The target is a transglutaminase-like enzyme from Paenibacillus.

Target sequence: MNYYQQLITGESKEYVVPVFRWIDKMKILAITLTALQAYKKKGARHLLHRLQGISPIRKIRFDNATQSLLFARNICVFAQMIINYKNPQAICLERASVICTALRSMGLPAQVIIGRKASANSASDYDFHAWVELDGSPVNDFFSNKTHFMEIERLPS

Starting minibinder sequence: SIGLKAAAYMDILYIRVSFPDGSIELREVPLDFSKDSEDVLVDDDYSVHIRYEGDYVRVRLIRN

Folding the sequences together gives this model.
């Protein structure tokens, strides 16, 4: 059915939805495990420095920001399950670094955000948190981070 | 006019059809890539046609 015929009918509306396939899940499994190993051996700075240069394994077309955010959250759930199985004690920086690696490997321009606590009421002056955003929207965090944390770094910039 | 929105999450296709009278029809369809396509009844006058196209699913509103 061509574009002109769709215009003439006026009653059809079409929506194209990208999906997270079995082969993509297998690739994310491998990427996530590799990132966890790299974090263990070389630390967070190594992973964060590599984010800019990640070559995507899939090019995904999104019709709107909602589709891309939902797709990113689906990848995040899968990667978090792998992280929790391999290192349930992983801190927020490890989780954010590994999840962002997985998202960027799928062609999503995710960023790691590092924030410092906005209130000085804690006993610690070093209350930092790390999370992942896609186009300014949190992917892996259900806290209101803009209320509790002041952003100090965004990687890649 | 009639609105159609769709998104996939956790192997479920979520479909929302909005009618001019303000009513909304929601459908949750398990993704089944063994099929070439399938239809989901919305009401007496409309169905949603789902076509499986590899890395994408194409969703179209059809008048019965």
């Amino acid at each position: 059915m061509n574009y002109y015929q769709q215009l003439i009918t006026g009653e059809s509306k079409e929506y194209v939805v990208p999906v997270f396939r079995w082969i993509d899940k297998m690739k994310i499994l491998a990427i996530t495990l590799t990132a966890l190993q790299a974090y263990k051996k070389k630390g967070a700075r190594h992973l964060l420095h590599r984010l800019q240069g990640i070559s995507p394994i899939r090019k995904i077309r999104f019709d709107n920001a909602t589709q891309s955010l939902l797709f990113a959250r689906n990848i995040c759930v899968f990667a978090q399950m792998i992280i929790n199985y391999k290192n349930p004690q992983a801190i927020c920086l490890e989780r954010a670094s590994v999840i962002c690696t997985a998202l960027r490997s799928m062609g999503l321009p995710a960023q790691v955000i590092i924030g410092r606590k906005a209130s000085a009421n804690s006993a610690s002056d070093y209350d930092f948190h790390a999370w992942v955003e896609l186009d300014g929207s949190p992917v892996n965090d259900f806290f209101s981070n803009k209320t509790h944390f002041m952003e100090i770094e965004r990687l890649p910039s | 006019s009639i609105g159609l929105k769709a998104a996939a999450y956790m192997d479920i296709l979520y479909i929302r059809v909005s009618f001019p009278d303000g009513s909304i029809e929601l459908r949750e369809v398990p993704l089944d890539f063994s099929k070439d396509s399938e239809d989901v009844l919305v009401d007496d006058d409309y169905s949603v046609h789902i076509r499986y196209e590899g890395d994408y699913v194409r969703v179209r509103l059809i008048r019965n």

Every structure and outcome here is a computed prediction, and none has been tested by experiment.

## Candidate 1

Is the leucine 4 to phenylalanine variant a weaker or stronger partner for the target? Neither, the prediction suggests. In the binder's first strand, Leu4 rests against the target's Tyr15. Phe4 keeps that contact, adds a backbone hydrogen bond to it and reaches the target's Lys13, but binder Tyr56 stops packing against target Arg61. These shifts may cancel out, and the starting design remains the running best.

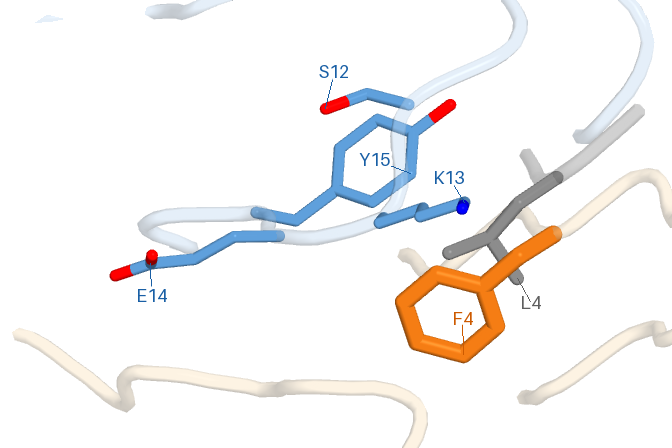
Leucine 4 to phenylalanine, with the old side chain gray, the new one orange and target residues, including Lys13 and Tyr15, blue. Only one of the repeated predictions is pictured each time, with dashes for its possible hydrogen bonds; some don't hold up in repeat predictions, and the text doesn't count them.

## Candidate 2

If you tried methionine 10 to phenylalanine, what would you anticipate? Essentially no change in predicted binding. Met10, in a binder loop, leans on the target's Val77, whereas the stiffer ring only grazes the target's Phe78. The Val77 contact seems dispensable, and the change is not kept.

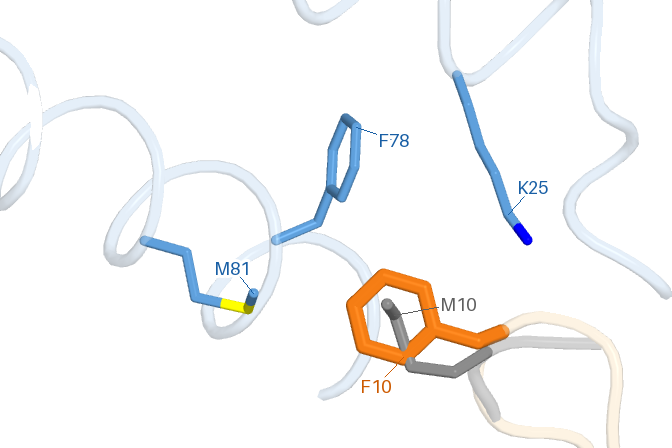
Methionine 10 to phenylalanine near target Lys25, Phe78 and Met81, with the old binder overlaid on the new pose.

## Candidate 3

Does changing arginine 58 to threonine make the binder stick better? No, predicted binding stays roughly where it was. In the binder's sixth strand, Arg58 touches the target's Val16 and forms a salt bridge with its Glu14. Threonine keeps only some packing against Glu14, which suggests the charge pair contributes little. The running best stands.

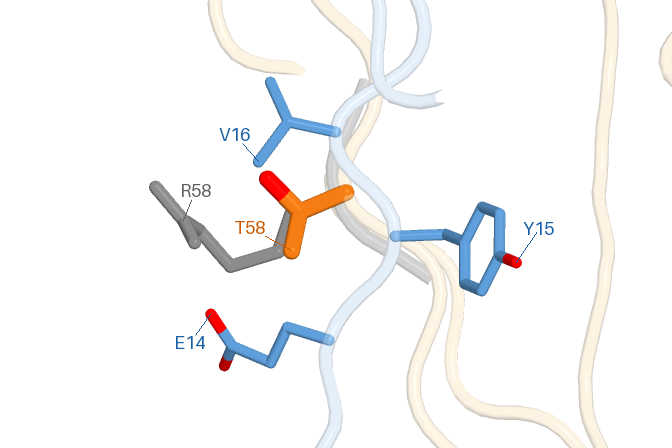
Arginine 58 to threonine beside target Glu14, Tyr15 and Val16.

## Candidate 4

With leucine 4 to valine and leucine 13 to arginine, is the binder a weaker or stronger partner? Far weaker, by prediction. Binder Leu4 and Leu13 normally touch target Tyr15 and Val17, respectively, but this candidate has no reliable modelled pose. A second-strand charge pressed against nonpolar Val17 is a plausible cause, though the two changes cannot be separated. Both are dropped.

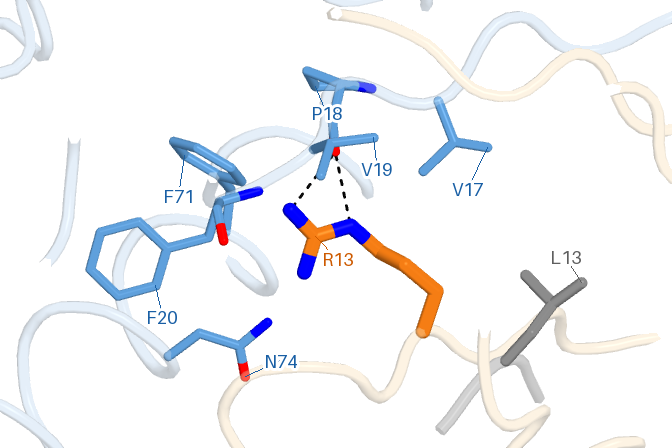
Leucine 13 to arginine, with target Val17, Val19 and Phe20.

## Candidate 5

What would you expect from valine 57 to alanine together with arginine 58 to alanine? A steep decline in predicted binding. Binder Val57 pairs its backbone with target Val17, as neighboring strands in a sheet do, and its side chain meets target Val19. Trimming it along with binder Arg58 probably strips too much packing from the sixth strand, though no dependable pose emerges to confirm this. Neither change survives.

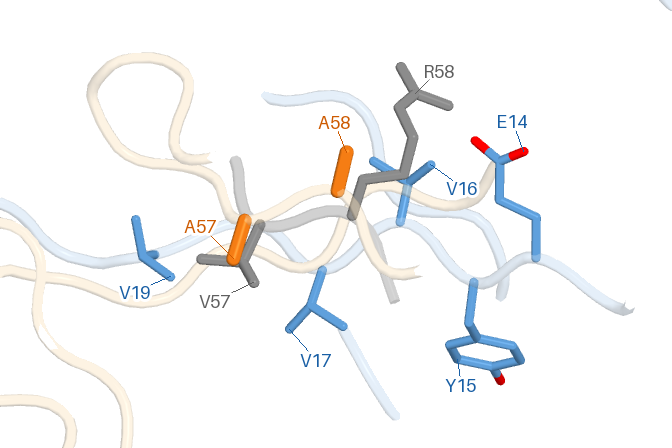
Valine 57 and arginine 58 to alanine, overlaid on the earlier pose beside target Glu14, Val17 and Val19.

## Candidate 6

Does arginine 27 to leucine help the binder stick? Yes, it improves predicted binding. Neither side chain makes lasting contact with the target from this spot in the third strand. Elsewhere, the backbone of binder Ala6 gains a hydrogen bond to target Gln67, but the contacts do not explain how the change helps. This candidate becomes the running best.

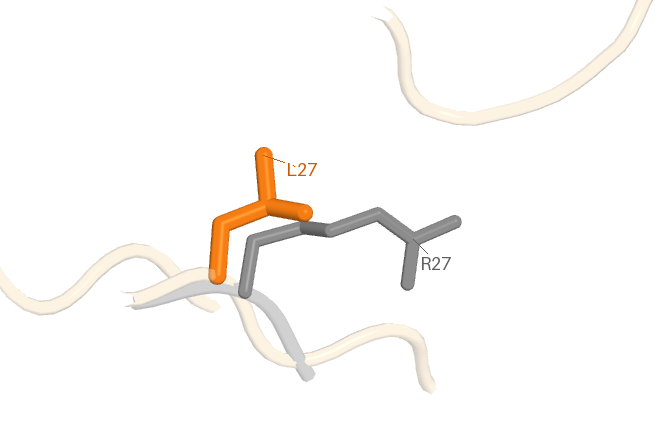
Arginine 27 to leucine, with no target residue close enough to draw.

## Candidate 7

Do lysine 5 to methionine and serine 18 to aspartate make a weaker or stronger partner? Apparently neither, as modelled. Lys5, in the binder's first strand, lies against target Tyr15, while methionine only brushes target Tyr15, Asn64 and Thr66. Position 18, in the second strand, has no consistent target contact either way. The running best is unchanged.

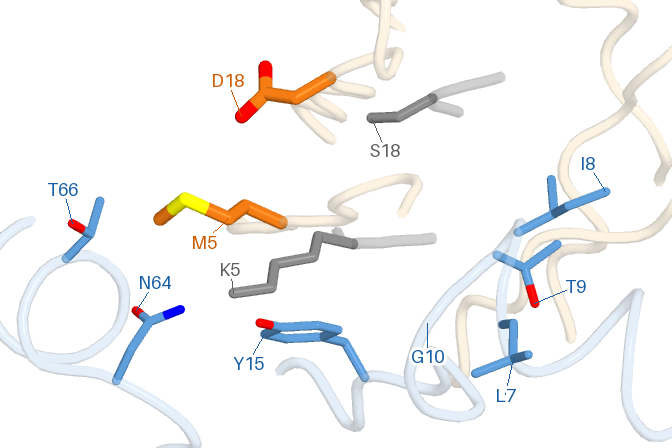
Lysine 5 to methionine and serine 18 to aspartate, with target Tyr15, Asn64 and Thr66.

## Candidate 8

If you changed valine 57 to tryptophan, what would happen to binding? It is predicted to fall sharply. Tryptophan still pairs with the backbone of target Val17 and touches target Val19, but the binder shifts. It gains contacts with target Leu70, Val77 and Met81 while losing the hydrogen bond to Gln67. The large ring probably does not fit the original arrangement, so valine stays.

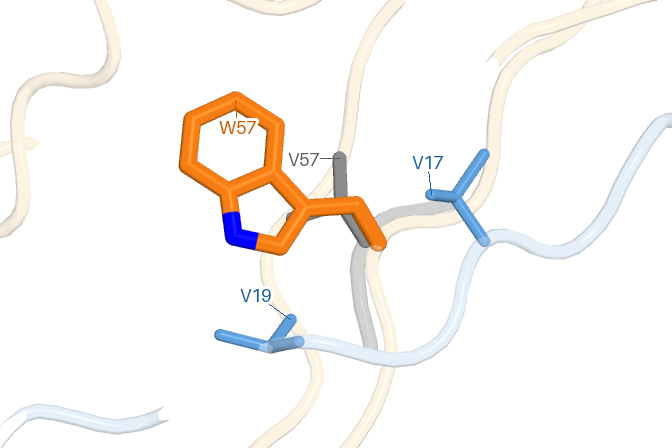
Valine 57 to tryptophan beside target Val17 and Val19.

## Candidate 9

Does aspartate 55 to asparagine tighten the binder's hold? No, computed binding is about the same. In the loop before the sixth strand, binder Asp55 forms a salt bridge with target Arg21 but also sits near the target's negative Asp24. Neutral asparagine keeps the backbone pairing with target Val19 and removes both attraction and repulsion, perhaps an even trade. It is not carried forward.

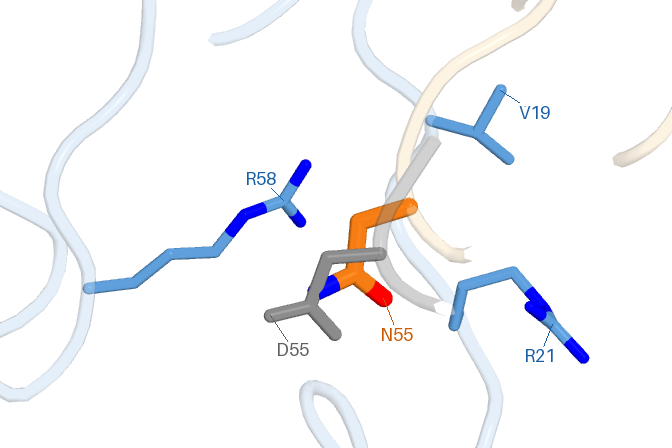
Aspartate 55 to asparagine among target Val19, Arg21 and Arg58.

## Candidate 10

Is a candidate with serine 1 to aspartate and valine 57 to isoleucine weaker or stronger? Much weaker, the prediction says. The binder's first residue has no stable target contact in either form. Ile57 keeps its backbone pairing and adds packing against target Val17, while binder Lys5 loses target Tyr15. Even one extra carbon may crowd the paired strands, although the aspartate could contribute. Both changes are discarded.

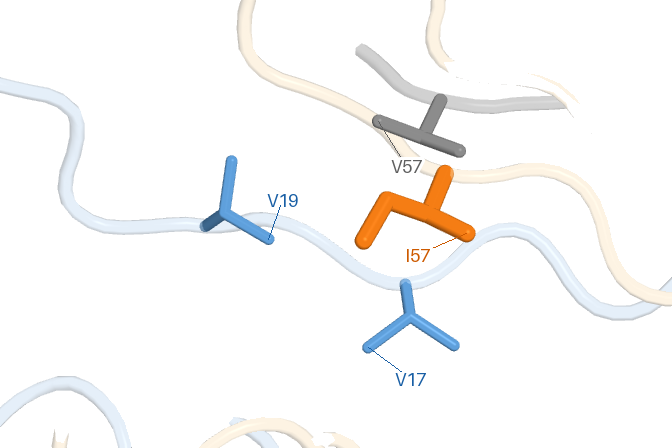
Valine 57 to isoleucine next to target Val17 and Val19.

## Candidate 11

What would you anticipate from tyrosine 9 to aspartate plus tyrosine 14 to arginine? A large predicted decline. Tyr9, in the binder's first strand, lies against Arg73 and Asn74 on a target helix. Asp9 instead forms a salt bridge with target Lys25 in a shifted pose, while binder position 14 stays out of steady contact. The ring may help hold the binder in place, and the running best keeps both tyrosines.

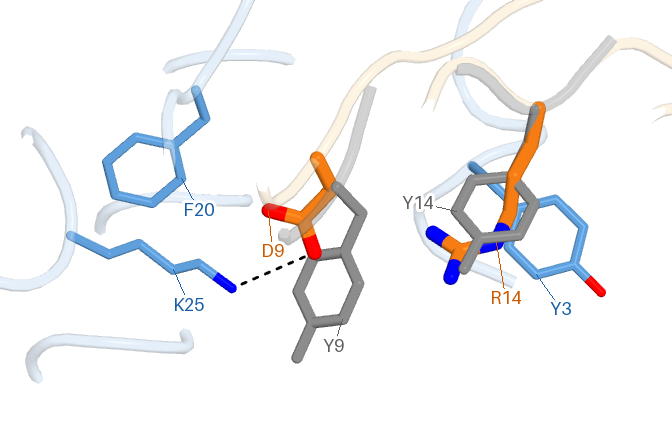
Tyrosine 9 to aspartate and tyrosine 14 to arginine, with target Tyr3, Phe20 and Lys25 and the old binder overlaid on the new pose.

## Candidate 12

Do serine 1 to asparagine and leucine 13 to glutamate make the binder stick better? No, predicted binding is far worse, with no trustworthy pose. Binder Ser1 has no regular target contact to lose, so suspicion falls on replacing Leu13 with a charge beside target Val17. Both charges have now fared badly there, though neither was tried alone. The running best holds.

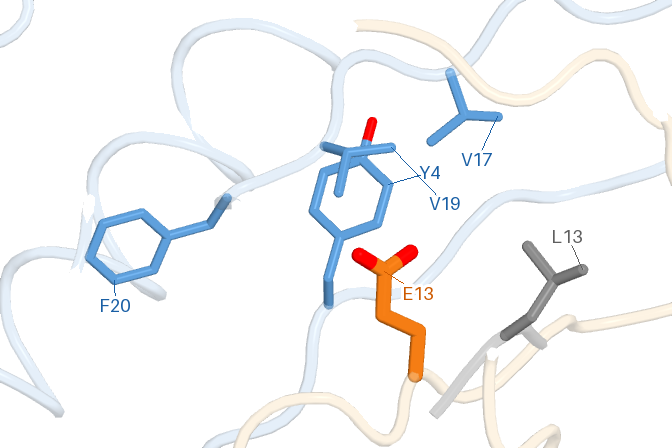
Leucine 13 to glutamate, with target Val17, Val19 and Phe20.

## Candidate 13

Does pairing valine 57 to methionine with arginine 60 to tyrosine give a weaker or stronger partner? Weaker, as modelled. Both sixth-strand changes add packing: Met57 against target Val17, and Tyr60 against target Glu14, which the arginine only skims. Crowding at position 57 may again outweigh the extra contact, but either change could be responsible. Neither is kept.

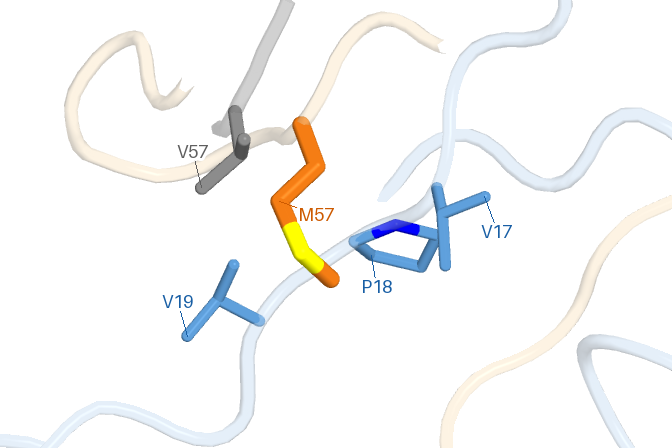
Valine 57 to methionine beside target Val17, Pro18 and Val19.

## Candidate 14

If you tried methionine 10 to asparagine with glutamate 25 to lysine, what would you expect? An improvement in predicted binding. Binder Met10 now only grazes target Asn74 and Val77, whereas Asn10 hydrogen bonds to Asn74 through its backbone. Binder Asp55 also trades a hydrogen bond to target Arg58 for a salt bridge. The loop may sit better with asparagine, or the charge reversal in the third strand may help without touching the target. Both changes join the running best.

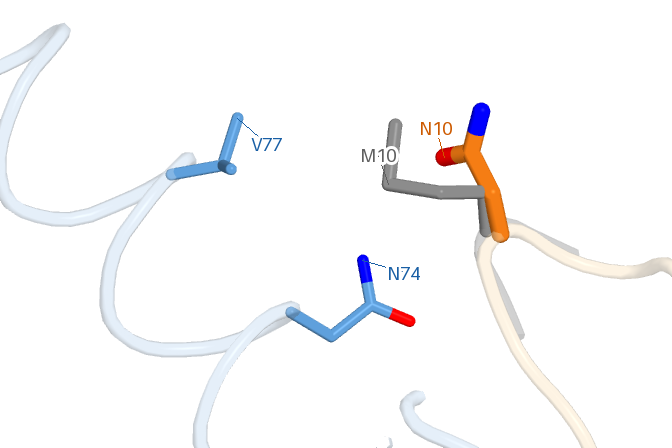
Methionine 10 to asparagine near target Asn74 and Val77.

## Candidate 15

Do alanine 8 to phenylalanine and arginine 58 to valine improve the binder's grip? No, they worsen predicted binding. In the first strand, Phe8 turns alanine's glancing contacts into packing against target Val19 and Phe20, but binder Leu31 loses Val19 and binder Ala7 loses target Gln67. Val58 gives up the salt bridge to target Glu14, which binder Arg51 takes over. The ring may displace useful contacts, though its effect is not isolated. Both changes are dropped.

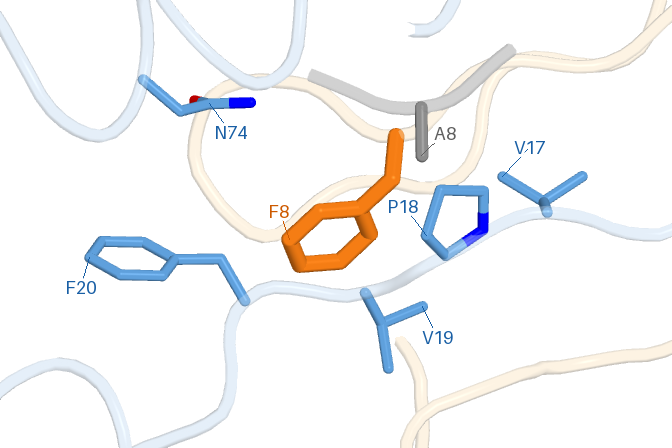
Alanine 8 to phenylalanine, with target Val19, Phe20 and Asn74.

## Candidate 16

Is the variant with asparagine 10 to glutamine and arginine 58 to proline a weaker or stronger partner? Weaker, it is predicted. Binder Gln10 preserves the backbone bond to target Asn74, while Pro58 loses target Val16 and the salt bridge to Glu14. Threonine shed the same contacts harmlessly, so proline's tendency to distort strands is a likelier explanation. The running best stays.

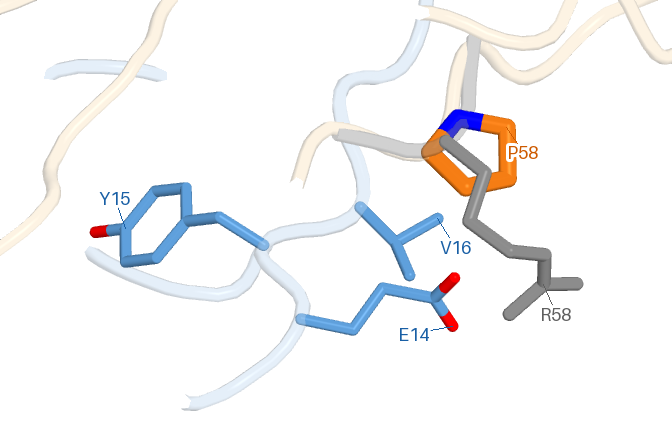
Arginine 58 to proline beside target Glu14, Tyr15 and Val16.

## Candidate 17

What outcome would you anticipate from aspartate 55 to leucine and valine 59 to tyrosine? Better predicted binding. Binder Leu55 gives up the salt bridge to target Arg58, but avoids repulsion from target Asp24 and nestles against target Arg21 and Ile23. In the sixth strand, Tyr59 keeps valine's backbone pairing with target Tyr15 and adds packing against both Tyr15 and Val17. Either change could help by covering nonpolar surface, and both enter the running best.

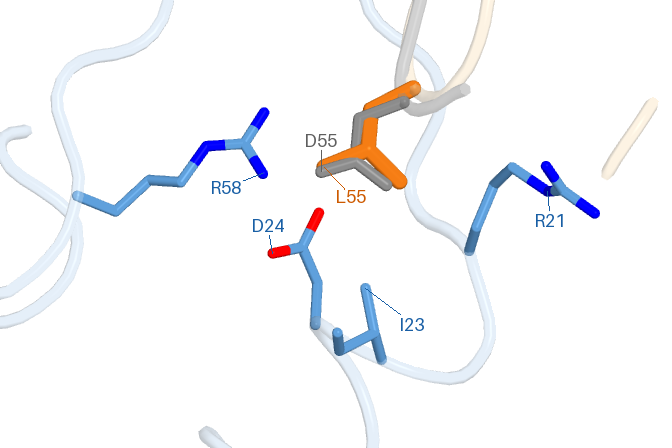
Aspartate 55 to leucine among target Arg21, Ile23, Asp24 and Arg58.

## Candidate 18

Do tyrosine 9 to leucine and leucine 61 to phenylalanine make the binder stick better? No, predicted binding is much worse. Leu9 barely reaches target Asn74 and loses Arg73, while Phe61, in the sixth strand, trades a backbone hydrogen bond to target Ser12 for contact with target Leu7. The pose shifts, as it did when binder Tyr9 was last replaced, hinting again that the ring is an anchor. Neither change is adopted.

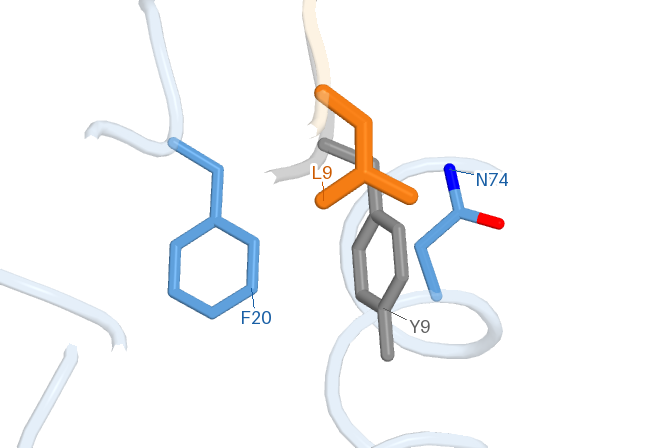
Tyrosine 9 to leucine near target Phe20 and Asn74, with the old binder overlaid on the new pose.

## What the predictions favor

The best design overall is candidate 17, predicted to bind far better than the start. It carries methionine 10 to asparagine, glutamate 25 to lysine, arginine 27 to leucine, aspartate 55 to leucine and valine 59 to tyrosine.

Final sequence: SIGLKAAAYNDILYIRVSFPDGSIKLLEVPLDFSKDSEDVLVDDDYSVHIRYEGLYVRYRLIRN

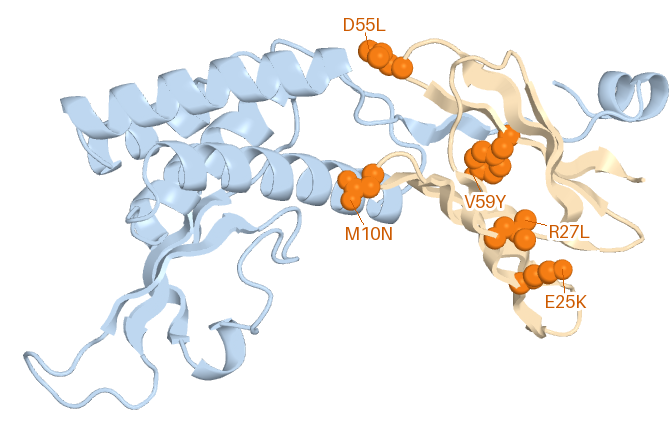
The final complex, with the target pale blue, the binder pale orange and side chains that differ from the start as orange spheres.

The predictions favor a binder that pairs with the target's exposed strand, with the backbones of binder residues 55, 57 and 59 bonded to target Val19, Val17 and Tyr15. Position 57 appears to need compact valine: tryptophan alone is very costly, and candidates carrying alanine, isoleucine or methionine also decline. Around it, nonpolar Leu55 and aromatic Tyr59 are favored together, while binder Leu13, Leu31 and Phe33 cover target Val17 and Val19.

Against the target's helix, the preferred design places aromatic Tyr9 on Arg73 and Asn74, with a backbone bond from binder Asn10 alongside. Away from the interface, binder Leu27 helps for unclear reasons, and the binder's Lys25 shares its gain with Asn10.

The modelled results argue against a charge at binder position 13, proline at 58 and the loss of Tyr9, although each was tried only alongside another change. Salt bridges from binder positions 55 and 58 look expendable. What this target seems to want most is an undistorted partner strand, surrounded by nonpolar side chains that fit without crowding.